Target, an AP2-like DNA-binding integrase family protein from an unclassified Kribbella (possibly a single domain): MSRPHLPIGTWGNVRSRAERKDAEGKVVSWRASAYFRDHDGHTREVTASAKTKGAAEHRLLTKLRDRAKITQYS

Starting antibody Fv: VH: EVQLVESGGGLVQPGGSLRLSCAASGFTFRHYITHWVRQAPGKGLEWVASILPIIDLTSYADSVKGRFTISADTSKNTAYLQMNSLRAEDTAVYYCARMPYGPYNPEENRDYWGQGTLVTVSS VL: DIQMTQSPSSLSASVGDRVTITCRASQSINNLLAWYQQKPGKAPKLLIYSASYLQSGVPSRFSGSRSGTDFTLTISSLQPEDFATYYCQQADLVDLRLTFGQGTKVEIK

Modelled complex:
């Protein structure tokens, strides 16, 4: 079964996970990630970290959007 | 499992206002673009507005810019379309939709549409 | 803005015919072109995404292709349930803009 590739200049699902906890078990860093299909045809993981899940996801989507702008002009 | 349900359509006079709602369930709403697409009777599909809630990014078709406002309440998994200064040519069935965001996860590349809500702008 | 010129606006065909519908973009675009089918009184249904990928559950008689700014939907052997209106749709996910073609109505000859 062949799975479709990401279109060039696009990204896949955004995923988030706890990255670090303090001594009391509280999550103090979150990592968000997604795959991005670059202009050269390679699919690469893009990540971002922040103190909250929402901030990590927001930072990641900003990176993905900026990368998509660069890829579109290639 | 994934569902989108529009509400808020009805009859309104020209120059009036109406707010449509798109209630979403079964997915992480703030991560996906919600689109409003309308279809006038007997006519083709017309994109109206879009929102990506996690970064509050919005976009509007030129025909509605300045009159319509798209917004989202992520705590309620609901998108809204506030329609002001309505005109007869805004008469249409309004759909909210989630469209393919990429092919990386085929189970999640599926389009989802509501059943539509009718807006009639008439005297 | 990007314009999508869809042709033909309508066609008549018989069951078993090969049907081809074309969309041309007004400028070079990414590969985020989709084909939708719509029957009267229903919401649109995705057939093809990313120009050439068949959506799950869509019969293999549907296919999509791209050559430059020309995108083509092909139905290899038209079936009675394929009488509908078809739309191409381009997406710009960076600026969150969509453009639909004007549609192609496929009717029984």
């Amino acid at each position: 079964m062949s799975r479709p590739h990401l279109p060039i200049g696009t990204w896949g699902n955004v995923r988030s996970r706890a990255e670090r906890k303090d001594a009391e078990g509280k999550v103090v860093s979150w990592r968000a990630s997604a795959y991005f299909r670059d202009h050269d045809g390679h699919t690469r993981e893009v990540t971002a970290s922040a103190k909250t899940k929402g901030a990590a996801e927001h930072r990641l989507l900003t990176k993905l959007r900026d990368r998509a702008k660069i890829t579109q002009y290639s | 499992e994934v569902q989108l349900v529009e509400s808020g359509g009805g009859l309104v006079q020209p120059g009036g206002s109406l707010r449509l709602s798109c209630a979403a369930s079964g997915f992480t709403f703030r991560h996906y673009i919600t689109h409003w697409v309308r279809q006038a009777p007997g006519k083709g599909l017309e994109w109206v507005a879009s929102i990506l809630p996690i970064i509050d990014l919005t976009s509007y078709a030129d025909s509605v810019k300045g009159r319509f406002t798209i917004s989202a309440d992520t705590s309620k998994n609901t998108a809204y379309l506030q329609m002001n200064s309505l005109r007869a040519e805004d008469t249409a069935v309004y759909y909210c939709a989630r469209m393919p965001y990429g092919p990386y996860n085929p189970e999640e590349n599926r389009d989802y549409w509501g059943q539509g809500t009718l807006v009639t702008v008439s005297s | 803005d990007i314009q999508m010129t869809q042709s033909p606006s309508s066609l008549s065909a018989s069951v078993g015919d090969r049907v081809t519908i074309t969309c041309r973009a007004s400028q070079s675009i990414n590969n985020l072109l989709a084909w939708y089918q719509q029957k009267p009184g229903k919401a649109p249904k995705l057939l093809i995404y990313s120009a050439s990928y068949l959506q799950s559950g869509v019969p293999s008689r549907f296919s999509g292709s791209r050559s430059g700014t020309d995108f083509t939907l092909t139905i290899s052997s038209l079936q009675p349930e394929d009488f509908a209106t078809y739309y191409c749709q381009q997406a710009d996910l960076v600026d969150l803009r969509l453009t639909f073609g004007q549609g192609t109505k496929v009717e029984i000859k």

The site combines a loop-rich stretch of the target, roughly Arg3 to Val14, with a helical face from Lys53 to Lys69, where Leu61 sits among charged side chains. Binder residues carry H: or L: and are numbered sequentially along each chain; unprefixed residues are the target's. All structures and binding changes here are computed predictions, not measurements.

## L:L93D

L:Leu93 in CDR-L3 has no consistent target contact. With L:L93D in place, the binder is predicted to bind worse, and the starting design remains the current lead. No reliable pose emerges. Aspartate may be costly to bury near target Ile8 to Thr10.

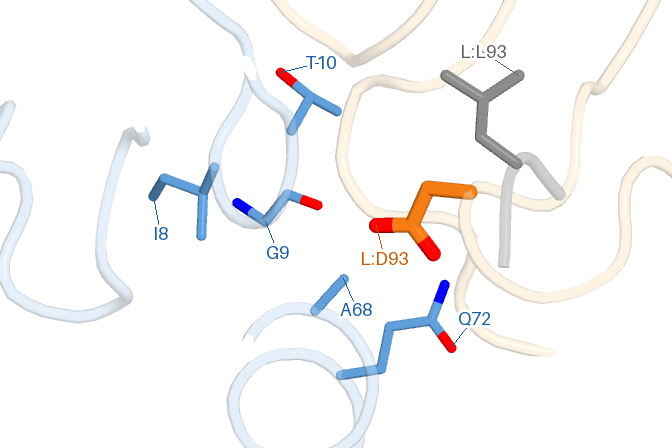
L:L93D near target Ile8, Gly9 and Thr10, with the old side chain gray, the new one orange and the target blue. These views use one predicted model apiece and draw its polar contacts as dashes; some don't hold up in repeat predictions, and the text doesn't count them.

## H:Y32D + H:L57D + H:Y101F

H:Tyr32 (CDR-H1) grazes Asn13, H:Leu57 (CDR-H2) rests against Arg65, and H:Tyr101 (CDR-H3) lies on Trp11. The model suggests lower affinity, and the mutant is dropped. Its placement is uncertain, and any benefit of an acid near Arg65 cannot be separated from the other changes.

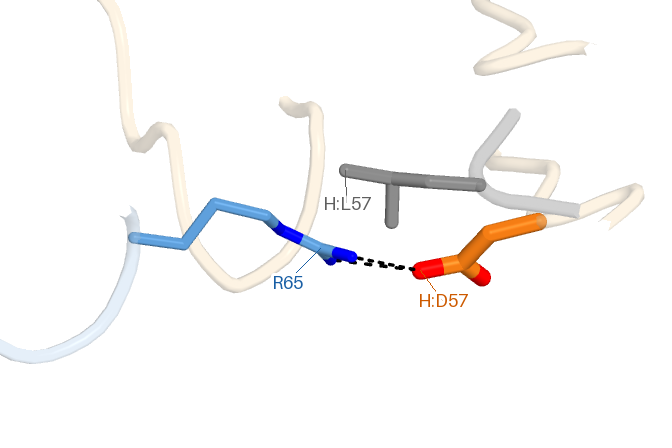
H:L57D beside target Arg65.

## H:I54L + H:Y104I + L:Y53R

H:Ile54 (CDR-H2) contacts Glu57 and Leu61, H:Tyr104 (CDR-H3) contacts Leu6, and L:Tyr53 (CDR-L2) contacts Pro4. The predicted result is a probable wash, so the current lead stays. H:Leu54 keeps both partners, H:Ile104 makes a backbone-to-backbone hydrogen bond with Val14, and L:Arg53 only brushes Pro4, His5 and Pro7. H:Leu57 leaves Arg65 and L:Tyr49 leaves Pro4, so gains and losses may cancel.

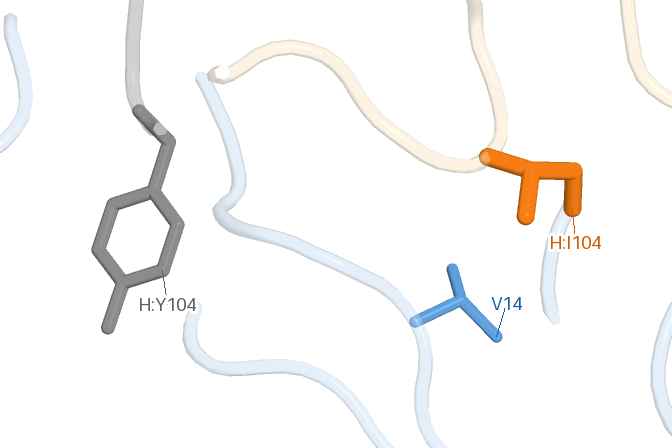
H:Y104I beside target Val14.

## H:L57K

H:Leu57 leans on Arg65. With lysine in its place, predicted binding weakens and the mutation is discarded. No pose is dependable. Lysine could repel Arg65, but the mutant with aspartate here also loses, so nonpolar packing may matter more than charge.

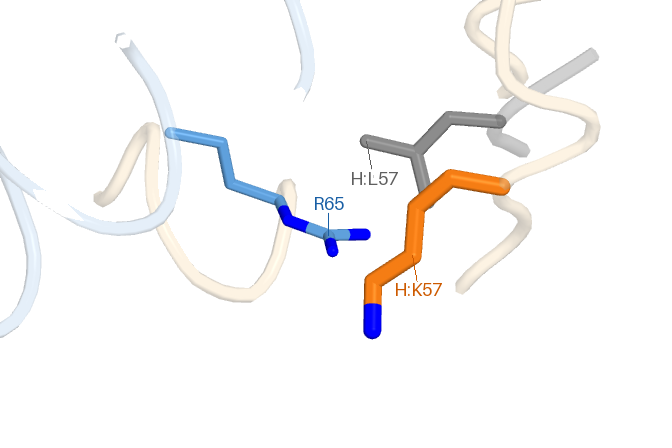
H:L57K next to target Arg65.

## H:H31W + L:Y53V

H:His31 in CDR-H1 sits against Glu57 and hydrogen-bonds to it, while L:Tyr53 covers Pro4. The model puts affinity below the current lead's, and neither mutation is kept. The pose is unresolved. Tryptophan may be too bulky to preserve the hydrogen bond, or valine too short to cover the proline.

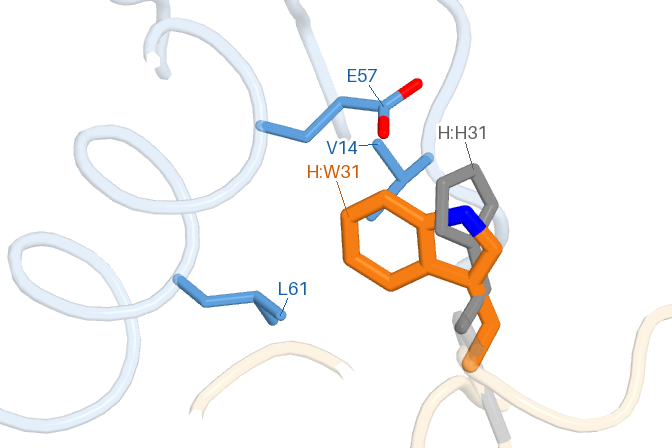
H:H31W with target Val14, Glu57 and Leu61.

## H:Y101W + H:P103S

In CDR-H3, H:Tyr101 meets Trp11 and H:Pro103 just reaches Leu6. The prediction is a probable impairment, leaving the current lead unchanged. There is no trustworthy pose. A larger ring may crowd Trp11, though serine could also unsettle the loop.

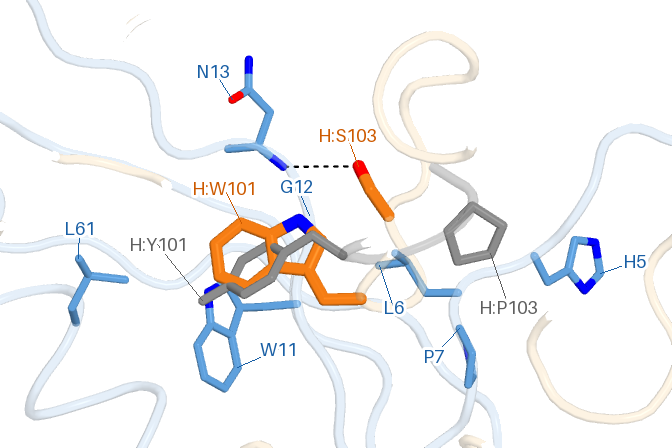
H:Y101W + H:P103S near target Leu6, Pro7 and Trp11.

## H:R30K + H:Y104D

H:Arg30 in CDR-H1 forms a salt bridge with Glu57, close to the like charge of Lys53, and H:Tyr104 lies against Leu6. With both replaced, the binder is expected to bind worse, and the pair is set aside. The model cannot place it confidently. Lysine preserves the charge, whereas aspartate removes a broad packing surface and seems the likelier cause.

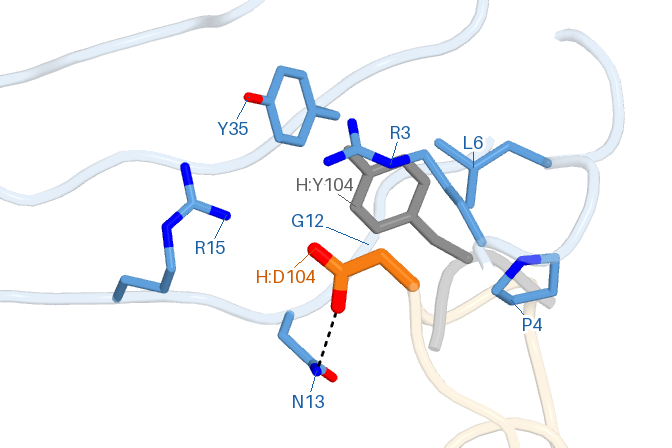
H:Y104D near target Arg3, Pro4, Leu6 and Asn13.

## H:I55T + H:Y101S + L:Y53L

H:Ile55 in CDR-H2 touches His58, H:Tyr101 touches Trp11, and L:Tyr53 touches Pro4. The model suggests reduced affinity, so the starting design still leads. No firm pose results. Trimming three packing side chains at once may sacrifice too much nonpolar contact.

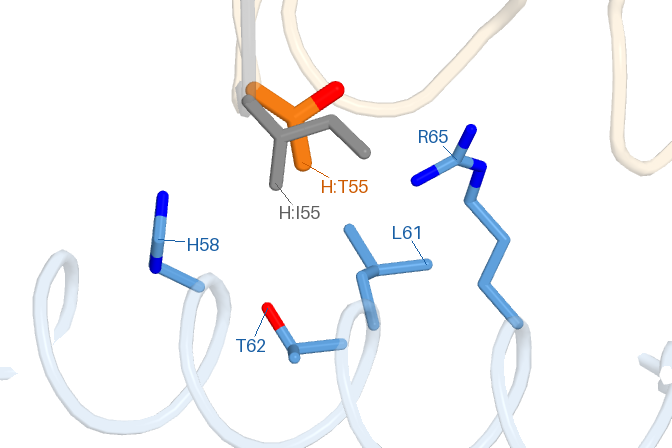
H:I55T among target His58, Leu61, Thr62 and Arg65.

## H:F29Y + H:Y101V + H:P103A

H:Phe29 in CDR-H1 has no lasting target contact, H:Tyr101 rests on Trp11, and H:Pro103 skims Leu6. The prediction is a probable improvement, and this mutant becomes the current lead. H:Tyr29 stays off the target and H:Val101 lightly touches Trp11 and Leu61. H:Ala103 packs against Pro7 and forms a backbone-to-backbone hydrogen bond with Trp11. Unlike proline, alanine has a backbone NH to donate, which may help the two loops pair.

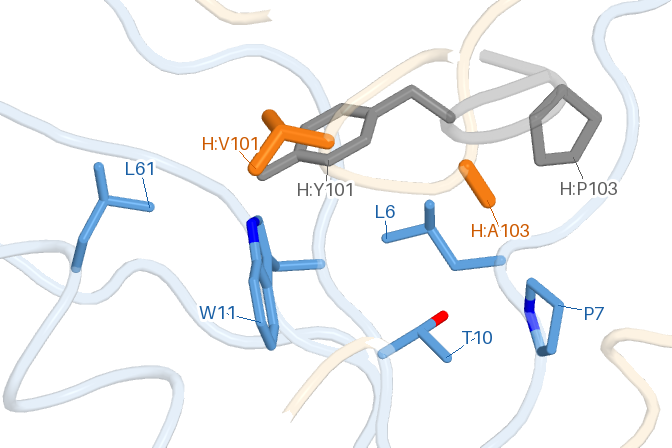
H:Y101V + H:P103A with target Pro7, Thr10, Trp11 and Leu61.

## H:Y104S

In the current lead, H:Tyr104 lies across Gly12 and Asn13. With serine there, predicted binding is worse, so tyrosine stays. The pose becomes uncertain. Nonpolar bulk seems useful here: the isoleucine mutant holds level, while those with serine or aspartate lose.

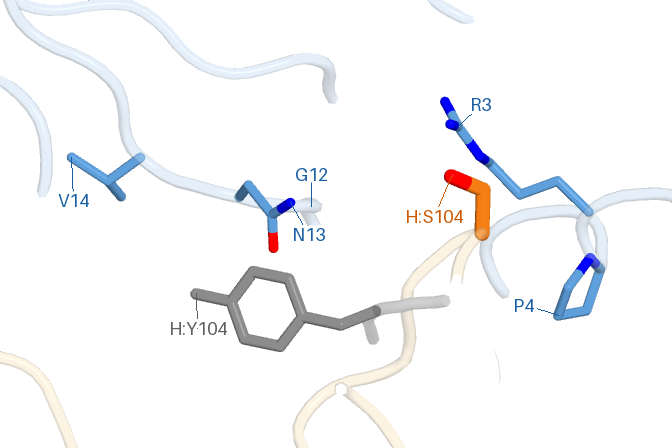
H:Y104S near target Gly12, Asn13 and Val14.

## L:N31I + L:L32V

In CDR-L1, L:Asn31 grazes Pro7, while L:Leu32 contacts Pro7 and Thr10. The model suggests higher affinity, and the pair joins the current lead. L:Ile31 still only grazes Pro7, and L:Val32 retains Thr10. H:Val101 gains a hydrogen bond between its backbone and Trp11, plus packing with Val14, while H:Ala103 loses Pro7 and L:Tyr49 loses Pro4. The benefit may come from a reseating of CDR-H3.

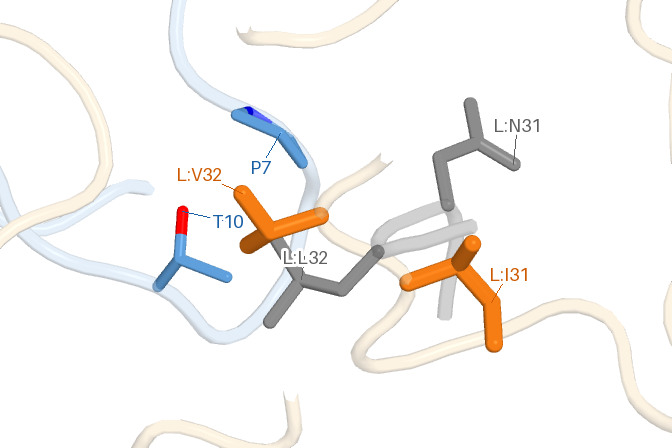
L:N31I + L:L32V beside target Pro7 and Thr10.

## L:I31S

L:Ile31 makes only glancing contact with Pro7. Serine is a probable improvement in the model and is carried forward. L:Ser31 settles against Pro7, and packing appears between H:Arg30 and Lys53, H:Tyr104 and Arg3, and L:Tyr49 and Pro4. The smaller side chain plausibly allows a closer approach.

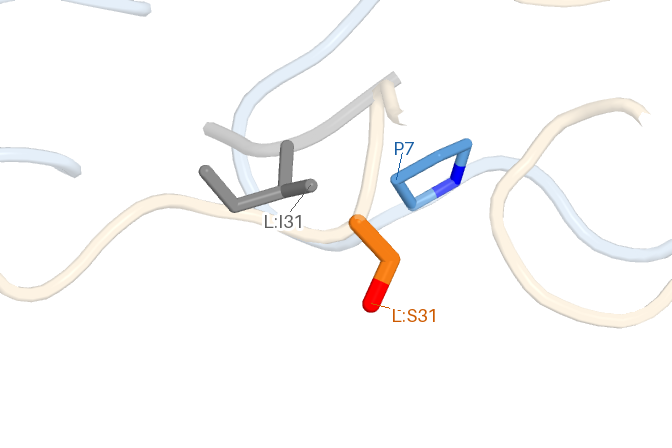
L:I31S beside target Pro7.

## L:S31M + L:V94D

L:Ser31 sits against Pro7. L:Val94 in CDR-L3 contacts Trp11, Arg65 and Lys69, and its backbone hydrogen-bonds to Arg65. With both mutated, the binder is predicted to bind far worse, and the current lead stands. No credible pose remains. Methionine may crowd Pro7, and aspartate, despite the positive charges nearby, gives up valine's nonpolar surface.

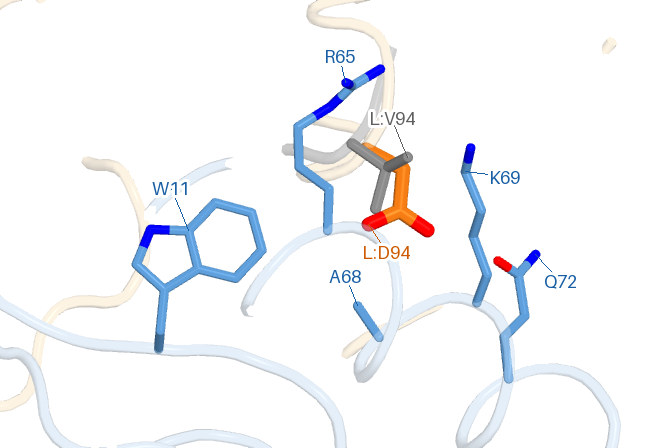
L:V94D among target Trp11, Arg65, Ala68 and Lys69.

## H:G102Y + H:P106D

In CDR-H3, H:Gly102 brushes Trp11 and Gly12, and H:Pro106 rests on Asn13. The model suggests much lower affinity, and both mutations are rejected. H:Tyr102 does pack against Trp11, Gly12 and Asn13, and H:Asp106 hydrogen-bonds to Asn13. However, H:Arg30 moves off Lys53 and H:His31 loses its hydrogen bond to the Val14 backbone. The new contacts may come at the price of displacing CDR-H1.

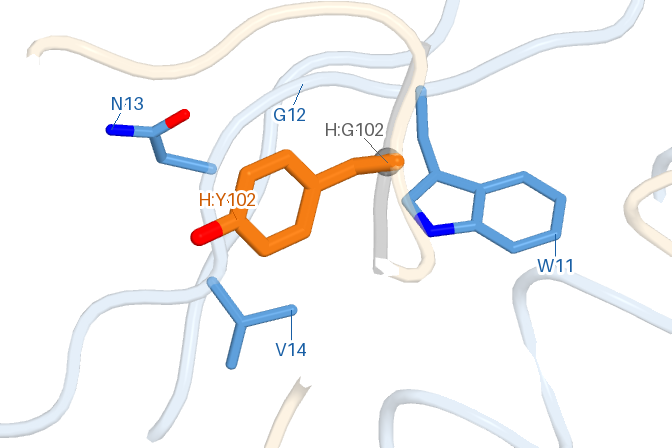
H:G102Y with target Trp11, Gly12, Asn13 and Val14.

## H:V101Y + H:A103P

These mutations restore two starting residues. H:Val101 contacts Val14, H:Ala103 contacts Pro7 and Thr10, and both hydrogen-bond to Trp11 through their backbones. The prediction is a large impairment, so valine and alanine stay. Tyrosine and proline touch the target only lightly, and both hydrogen bonds vanish. H:His31 also loses Val14, and H:Tyr104 loses Pro4. Since H:Tyr29 is still present, this supports the CDR-H3 pair as a source of the earlier gain, without separating the two.

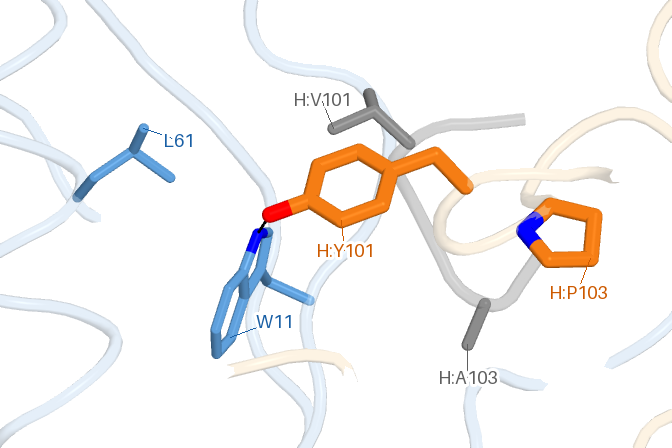
H:V101Y + H:A103P near target Trp11 and Leu61.

## L:A91R + L:L96V

Neither L:Ala91 nor L:Leu96, both in CDR-L3, contacts the target consistently. With the two mutations in place, the binder is predicted to bind better and becomes the current lead. The new residues also stay off the target, and H:Ile55 loses contact with Arg65. The contacts do not explain the gain.

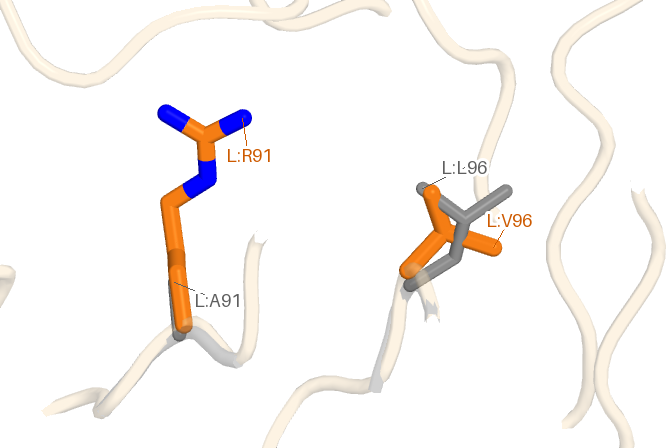
L:A91R + L:L96V, with no target residue close enough to be drawn.

## Resulting design

The best design overall: VH: EVQLVESGGGLVQPGGSLRLSCAASGFTYRHYITHWVRQAPGKGLEWVASILPIIDLTSYADSVKGRFTISADTSKNTAYLQMNSLRAEDTAVYYCARMPVGAYNPEENRDYWGQGTLVTVSS VL: DIQMTQSPSSLSASVGDRVTITCRASQSINSVLAWYQQKPGKAPKLLIYSASYLQSGVPSRFSGSRSGTDFTLTISSLQPEDFATYYCQQRDLVDVRLTFGQGTKVEIK

It carries H:F29Y + H:Y101V + H:P103A + L:N31S + L:L32V + L:A91R + L:L96V. Its predicted binding is far better than the starting design's, and its interface is modelled with confidence.

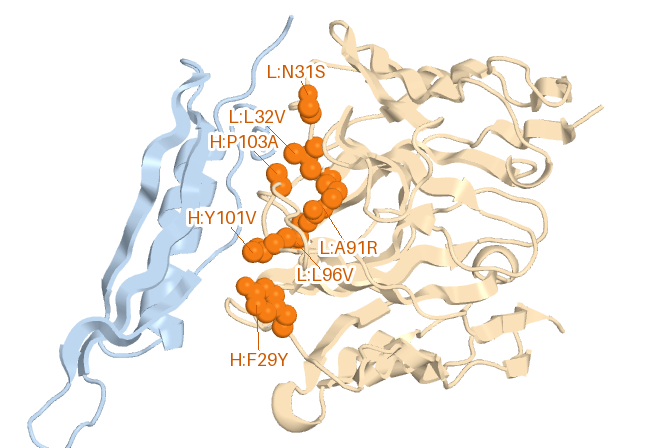
The whole final complex, with the target pale blue, the binder pale orange and side chains that differ from the start as orange spheres.

## What the target wants

Along the target loop, the predictions favor compact residues that allow close backbone contact. H:Val101 meets Val14, H:Ala103 hydrogen-bonds to the Trp11 backbone, L:Ser31 fits against Pro7, and L:Val32 covers Pro7 and Thr10. Larger side chains sit around them, with L:Tyr53 on Pro4 and L:Leu93 on Thr10 and Trp11. Nonpolar bulk also seems preferred at H:104, although its contacts shift between designs.

On the helical face, the favored design pairs Glu57 with a positive charge at H:Arg30 and a hydrogen-bonding partner at H:His31, which also bonds to the Val14 backbone. Aliphatic side chains at H:54, H:55, H:57 and L:94 cover His58, Leu61, Arg65 and Lys69.

The predictions argue against lysine at H:57, serine at H:104, aspartate at L:93, and tyrosine at H:101 together with proline at H:103. Bulk at H:102 or L:31 is suspect, as is swapping nonpolar packing for aspartate near the target's basic residues, though that evidence comes mainly from combined mutations.